Our target was a rhodanese-like domain-containing protein from Elusimicrobia bacterium UBA7019.

The target sequence: MVKEISAQDFVKLDKTKITIIDMREETEYSDSHFEGSINIPVSKFWAGIDSIPKGKAVYVFCNSGYFSEEMVILLEERGYDATNVLGGYKEIKNFMI

The starting nanobody, numbered sequentially rather than by an antibody scheme: QVQLVESGGGLVQPGRSLRLSCAASGYTISNHLSAWYRQAPGKQRELVASIWGNGYIYYADSVKGRFTISRDNGKNTVYLQMNSLKPEDTAVYYCNVYGGRYWGQGTQVTVSS

Co-folded model of the target and the binder:
Amino acid sequence: MVKEISAQDFVKLDKTKITIIDMREETEYSDSHFEGSINIPVSKFWAGIDSIPKGKAVYVFCNSGYFSEEMVILLEERGYDATNVLGGYKEIKNFMI
Amino acid sequence: QVQLVESGGGLVQPGRSLRLSCAASGYTISNHLSAWYRQAPGKQRELVASIWGNGYIYYADSVKGRFTISRDNGKNTVYLQMNSLKPEDTAVYYCNVYGGRYWGQGTQVTVSS
């Protein structure tokens, strides 16, 4: 039901064709983040959700995947093509350059 | 297997209060997103309030300062305290959990003099 992708496969995607949402809090994002990602922290998500472009597939992660699965469900209910990145930033950072 | 039972709706006069409850069974609500939505006749369903697993709470602008979402993990129940009710709050109120995967049947709230 929830679309998922491994962090390994995620980092291979063409970043110009997707929207990447990092739900971690601002201090975590500022410390380090996946290049090209947009930070919409959980605490500000409802204010930012309508600004997400509908024309691109959306990939969402948090630190470990704890919150991002539920966010994919919410995004799909709003008409987005959304996918959860398994393992979150903890896994993504293992595959960054 | 998962059931959400909403209660606490009714007919009240403007300025009064109601407390809605959503008791969950077959699903543990702690550490997960729970939300209240409402749908007035002829309108689209709208988010009223949500409480995230980490405790972050969101309210729609139309209800800020009047409504309070809370949860009791021991009773596996999420609440919506609705104070200073207005006629425009009239709607069917729905709880959902797990980001919208599970929904209750709804409870009617009518605010009329």

Every structure and binding effect here was predicted by computer, not measured.

We began by changing the binder's Leu33 to Val in CDR1 and Arg101 to Lys in CDR3. Neither had known contacts, since the starting design could not be reliably placed on the target. Following these changes, the predicted complex was less stable. It still had no clear arrangement, so contacts offered no explanation.

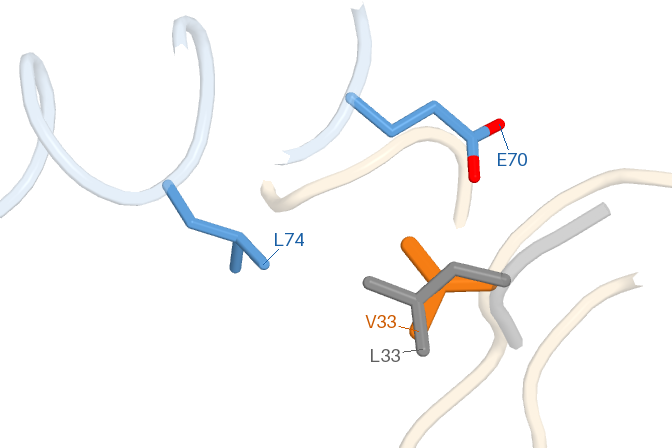
Leu33 to Val near the target's Glu70 and Leu74, with the old side chain gray, the new one orange and target residues blue. In every panel, a dashed line is a polar contact in that particular model; the discussion ignores those that don't recur across predictions.

Next came Gly53 to Ile and Tyr56 to Phe, both in CDR2 and both without known partners. Where these changes were made, predicted affinity slipped. Making the loop more hydrophobic had not settled the binder into place.

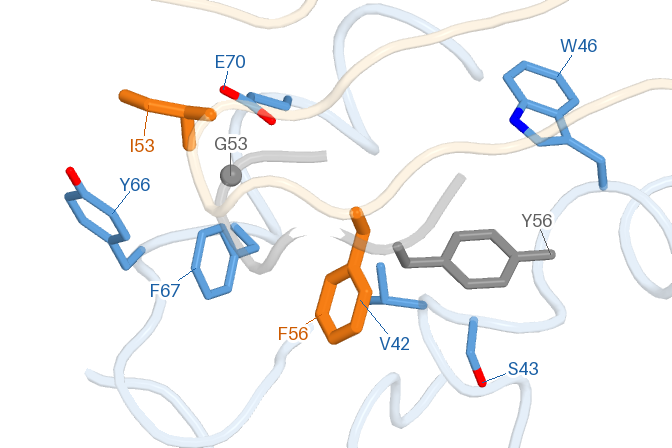
Gly53 to Ile and Tyr56 to Phe, with the target's Val42, Ser43, Phe67 and Glu70.

Then we changed Tyr58 to Arg in CDR2 and Tyr98 to Gly in CDR3, again with no contacts to go on. For this variant, we expected weaker binding than the starting design's. Its position remained uncertain, and so did the reason.

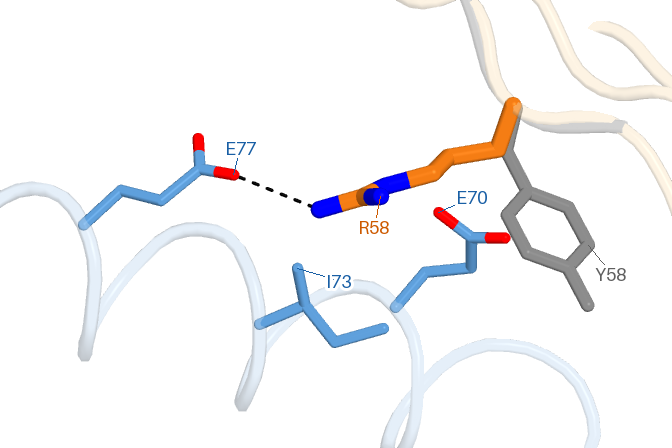
Tyr58 to Arg, with the old binder laid onto the new pose, and the target's Glu70, Ile73 and Glu77.

Still on the starting design, we changed Ser50 to Ile and Tyr58 to Asn, two CDR2 residues with no established contacts. Against the target, these made for a better predicted binder, and we kept both. Now there was a definite interface: Ile50 sat against the target's Phe45, Trp46 and Leu74, and Asn58 against Phe45 and Trp46. Ile probably supplied the hydrophobic surface this helical patch favors, while the smaller Asn may have made room.

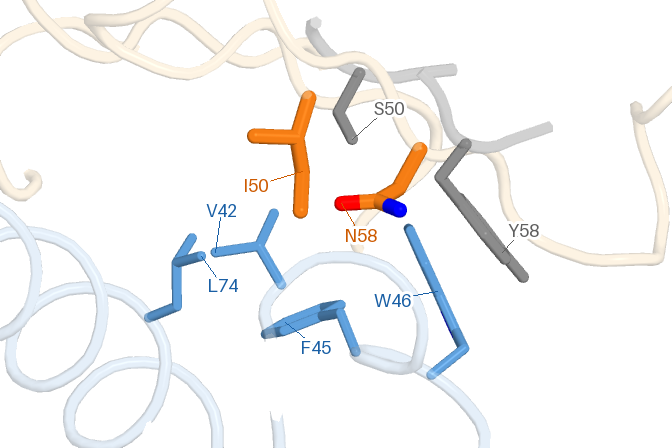
Ser50 to Ile and Tyr58 to Asn, with the target's Val42, Phe45, Trp46 and Leu74.

Building on that, we changed Tyr56 to Asn and Gly99 to Ile. Tyr56 had rested on the target's Val42 and Ser43, while Gly99, in CDR3, had grazed its Ile73. Now, when it came to this pair, predicted binding got far worse. The defined interface disappeared, perhaps because Asn could not replace the ring's packing, or because branched Ile fitted poorly.

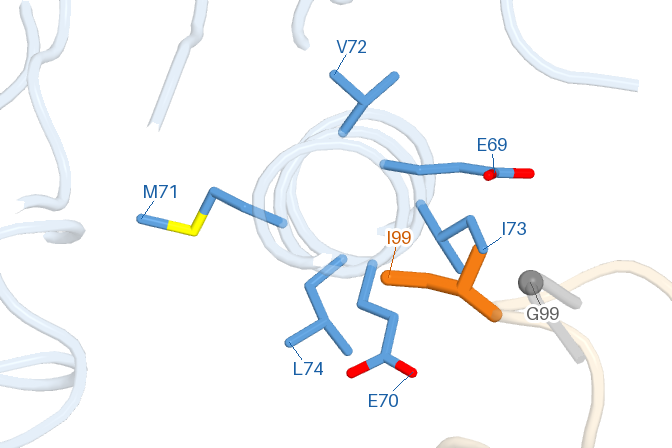
Gly99 to Ile, laid onto the earlier pose, with the target's Glu69, Glu70 and Ile73.

We then took His32 to Asp in CDR1 and Gly100 to Asn in CDR3. His32 had brushed the target's Tyr66 and Glu70, and Gly100 its Ile73. Following these changes, the modelled complex was much less stable, with no dependable placement. Repulsion between Asp32 and the target's Glu70 was one plausible cause.

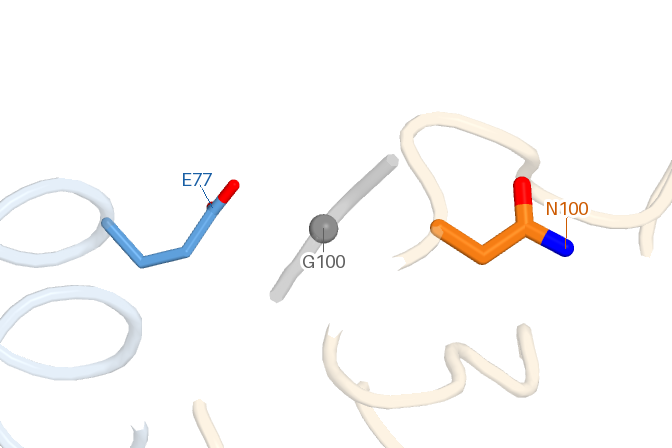
Gly100 to Asn, laid onto the earlier pose, with the target's Glu77.

The next variant carried Leu33 to Arg and Gly53 to Trp. Both original residues had hydrogen-bonded through their backbones to the target's Glu70, and Leu33 had also leaned on Glu70 and Leu74. Here predicted affinity slipped, and the binder lost its clear position. Larger side chains may have kept the backbone from approaching Glu70.

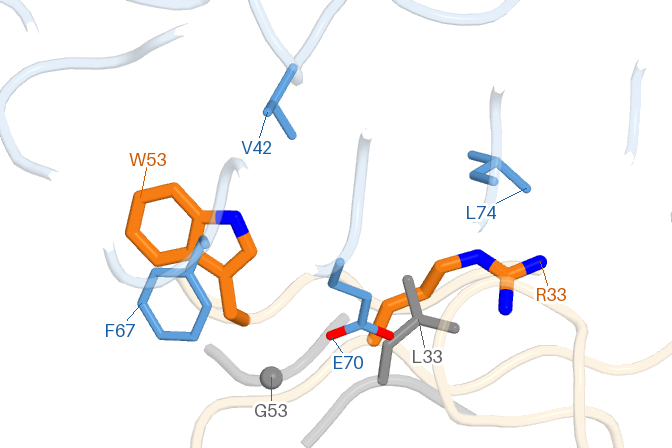
Leu33 to Arg and Gly53 to Trp, with the target's Phe67, Glu70 and Leu74.

Then came Asn54 to Asp in CDR2, with Gly99 to Ala. Asn54 had lain against the target's Phe67, and Gly99 just within reach of Ile73. We expected this variant to bind more weakly than the best design so far. The binder shifted: Ala99 met the target's Met71, and Asp54 only skimmed Tyr66 and Phe67. Binder Asn31 lost its backbone hydrogen bond to Tyr66, Leu33 left Leu74, and Tyr37 left Glu77. Those losses probably outweighed the new contact.

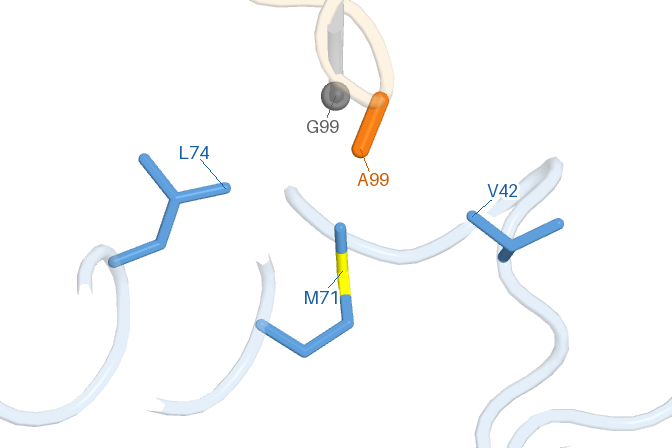
Gly99 to Ala, with the old binder laid onto the new pose, and the target's Val42, Met71 and Leu74.

Next we changed Gly53 to Ser and Asn58 to Thr. Gly53's backbone had bonded to the target's Glu70, and Asn58 had adjoined Phe45 and Trp46. These made for a far worse predicted binder, with no settled interface. Position 53 may have lacked room for even a small side chain, though Thr58 could also have been responsible.

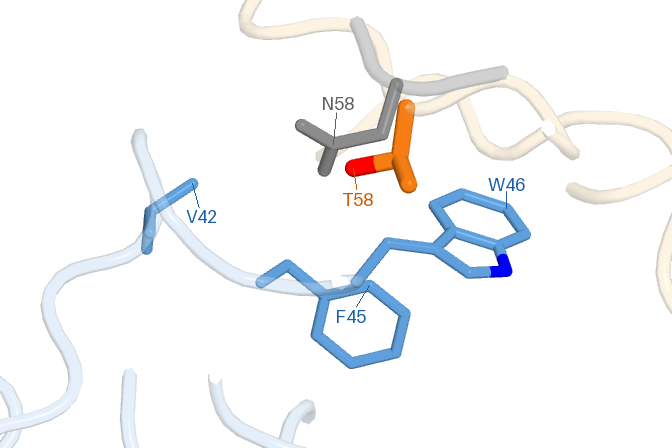
Asn58 to Thr, laid onto the earlier pose, with the target's Val42, Phe45 and Trp46.

Staying in CDR2, we changed Asn54 to Ser and Tyr59 to Asn. Asn54 had contacted the target's Phe67, and Tyr59 had lightly touched Trp46. With this pair, predicted binding got better, and both were carried forward. The new residues kept the same partners, while binder Leu33 gained contact with the target's Ile73. The binder may have seated more snugly, but the contacts did not show which change helped.

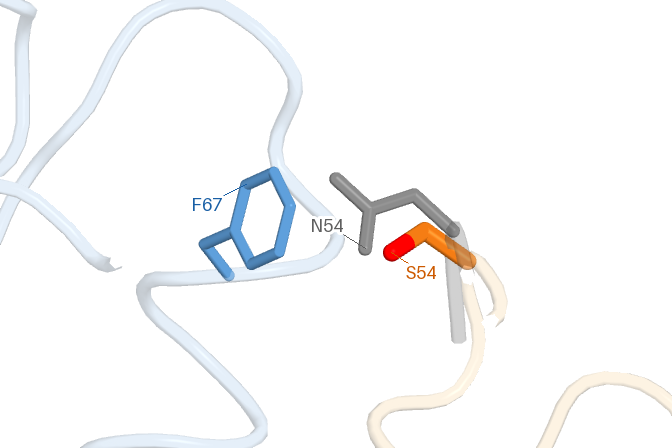
Asn54 to Ser beside the target's Phe67.

From there we changed Ile50 to Phe and Gly53 to Ala. Ile50 had nestled among the target's Phe45, Trp46 and Leu74, and Gly53 had held its backbone bond to Glu70. Following these changes, the predicted complex was far less stable, and its arrangement became unclear. Either the ring or the added methyl group could have crowded a close fit.

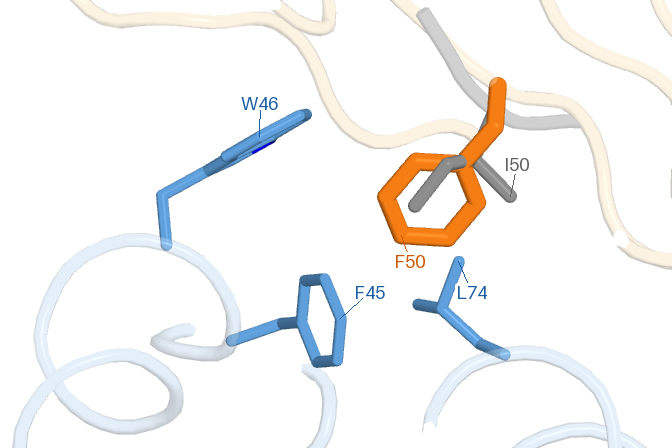
Ile50 to Phe, with the target's Phe45, Trp46 and Leu74.

Then we changed Trp52 to Met and Tyr56 to Lys. Trp52, in CDR2, had spanned the target's Met23, Val42, Phe45, Phe67, Glu70, Met71 and Leu74, while Tyr56 had covered Val42 and Ser43. Where these changes were made, predicted affinity fell sharply, and no reliable interface remained. Flexible chains were probably poor substitutes for broad, rigid rings on this largely hydrophobic surface.

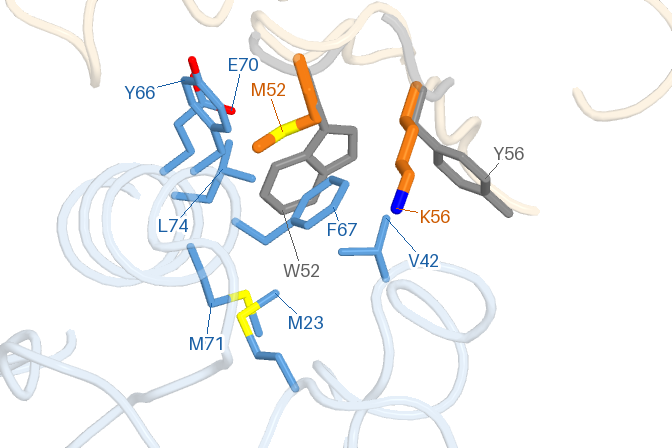
Trp52 to Met and Tyr56 to Lys, laid onto the earlier pose, with the target's Met23, Val42, Phe67 and Met71.

Back in CDR3, we changed Gly99 to Tyr and Gly100 to Asn. Both glycines had made only glancing contact with the target's Ile73. For this variant, we expected stronger binding than the best design so far, and we kept both changes. Tyr99 lay against the target's Val2 and Ile73 and hydrogen-bonded to Glu69. Its neighbor Tyr98 gained a hydrogen bond to Glu69 and packing against Glu69 and Glu70. Asn100 had no lasting partner, though it may have shaped the loop. Tyrosine probably suited this mixed surface by offering both a ring and a hydroxyl. And Asn100's presence here cast more suspicion on Asp32 in their earlier pairing.

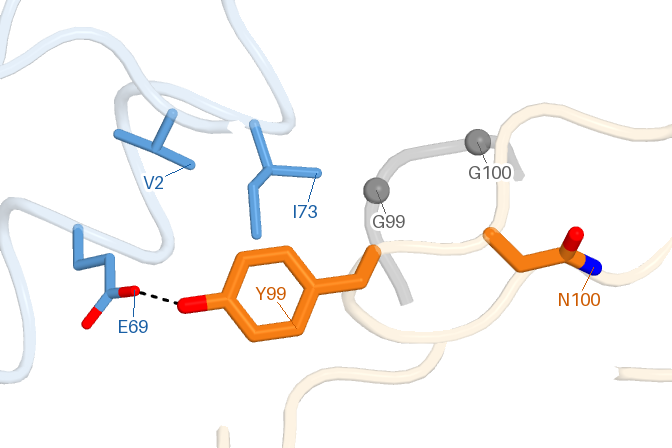
Gly99 to Tyr and Gly100 to Asn, with the target's Val2, Glu69 and Ile73.

On that design we changed Ile50 to Leu and Ser54 to Lys. Ile50 had engaged the target's Phe45, Trp46 and Leu74, and Ser54 its Phe67. These made for a worse predicted binder. Leu50 no longer reached Trp46, and binder Tyr98 stopped packing against Glu69 and Glu70. Lys54 added contact with the target's Tyr66, and Asn58 with Phe45, but apparently that did not compensate. Side-chain shape seemed to matter, even between isomers.

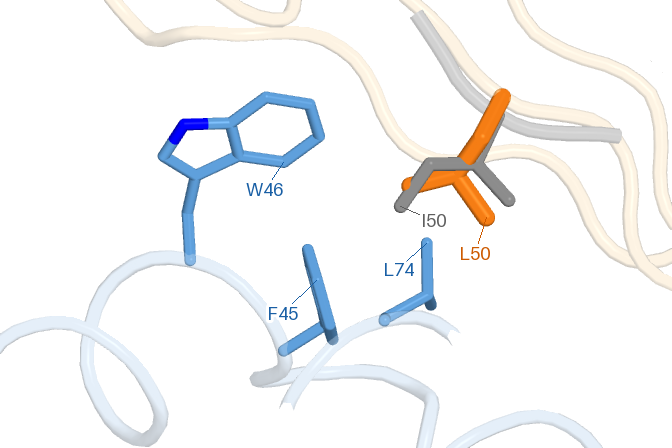
Ile50 to Leu, with the target's Phe45, Trp46 and Leu74.

We also took Ile50 back to Ser and Asn58 back to Tyr. Ile50 had occupied the target's Phe45, Trp46 and Leu74 patch, while Asn58 by now touched Trp46 and hydrogen-bonded to Val42's backbone. With this reversal, predicted binding got far worse, and the binder's position was again unresolved. The other retained changes apparently depended on at least one of these residues.

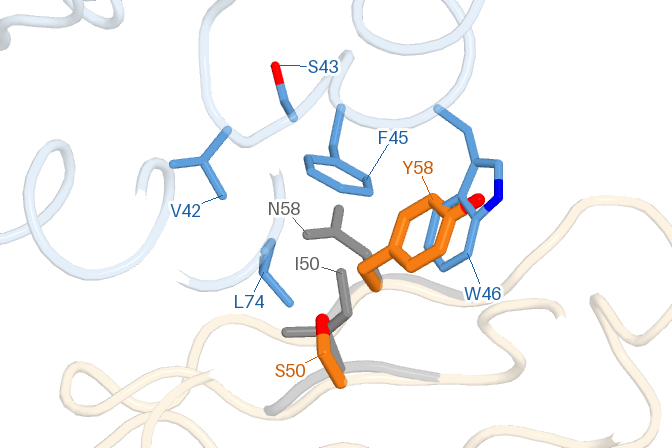
Ile50 to Ser and Asn58 to Tyr, laid onto the earlier pose, with the target's Val42, Phe45, Trp46 and Leu74.

Then came Ser54 to Arg and Tyr98 to Phe. Ser54 had touched the target's Phe67, while Tyr98 had hydrogen-bonded to Glu69 and lain against Glu69, Glu70 and Ile73. Following these changes, the predicted complex was less stable. Arg54 reached Tyr66 as well as Phe67, but Phe98 made no consistent contact. The missing hydroxyl had probably anchored the ring, although Arg54 may have shared the blame.

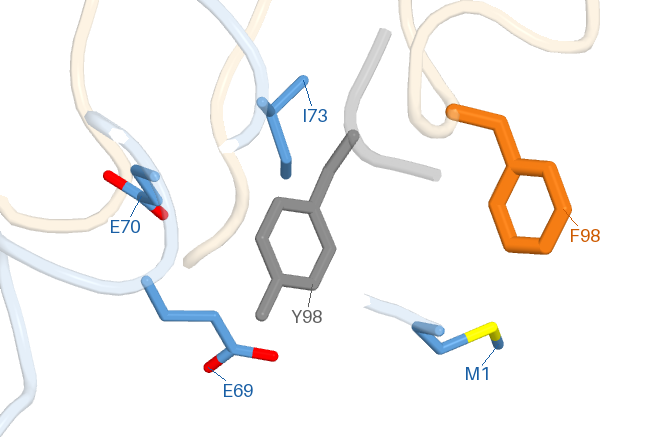
Tyr98 to Phe, with the target's Glu69, Glu70 and Ile73.

So the best design overall carried Ile50, Ser54, Asn58, Asn59, Tyr99 and Asn100. It was predicted to bind far better than the start, with moderate confidence in its interface.

Its sequence: QVQLVESGGGLVQPGRSLRLSCAASGYTISNHLSAWYRQAPGKQRELVAIIWGSGYINNADSVKGRFTISRDNGKNTVYLQMNSLKPEDTAVYYCNVYYNRYWGQGTQVTVSS

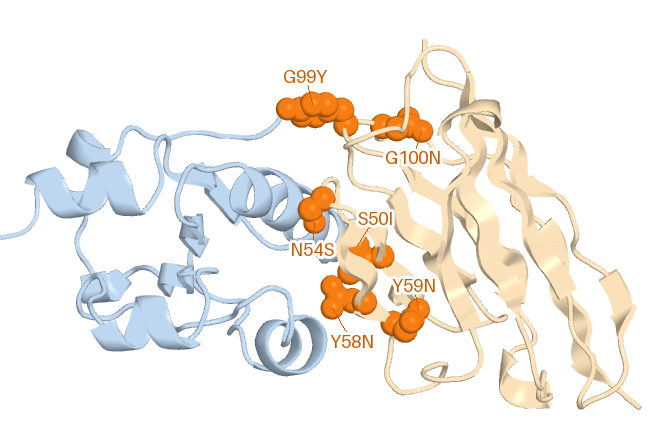
The whole final complex, with the target pale blue, the binder pale orange and side chains differing from the start as orange spheres.

What, then, did this target want? The predictions favored a hydrophobic center, with the binder's broad Trp52 and branched Ile50 covering the target's surface around Phe45 and Leu74. Binder Leu33 reached Ile73 and Leu74, framework Leu47 and Ala60 met Trp46, and aromatic Tyr56 covered Val42 and Ser43. Compact polar residues suited positions 54 and 58: Ser beside the target's Phe67, and Asn bonding to its Val42 backbone.

Along the target's acidic helix, the models favored hydrogen-bond donors: the backbones of binder Leu33 and Gly53 for Glu70, and Tyr98 and Tyr99 for Glu69. Binder Asn31 bonded through its backbone to Tyr66, Arg101 formed a salt bridge with Glu76, and framework Tyr37 and Trp103 rested against Glu77.

Because changes always came in pairs, the cautions remained inferences. The predictions argued against replacing the binder's Gly53 or Ile50, removing the rings at 52 and 56 or the hydroxyl at 98, and placing an acid at 32 or either charge at 54.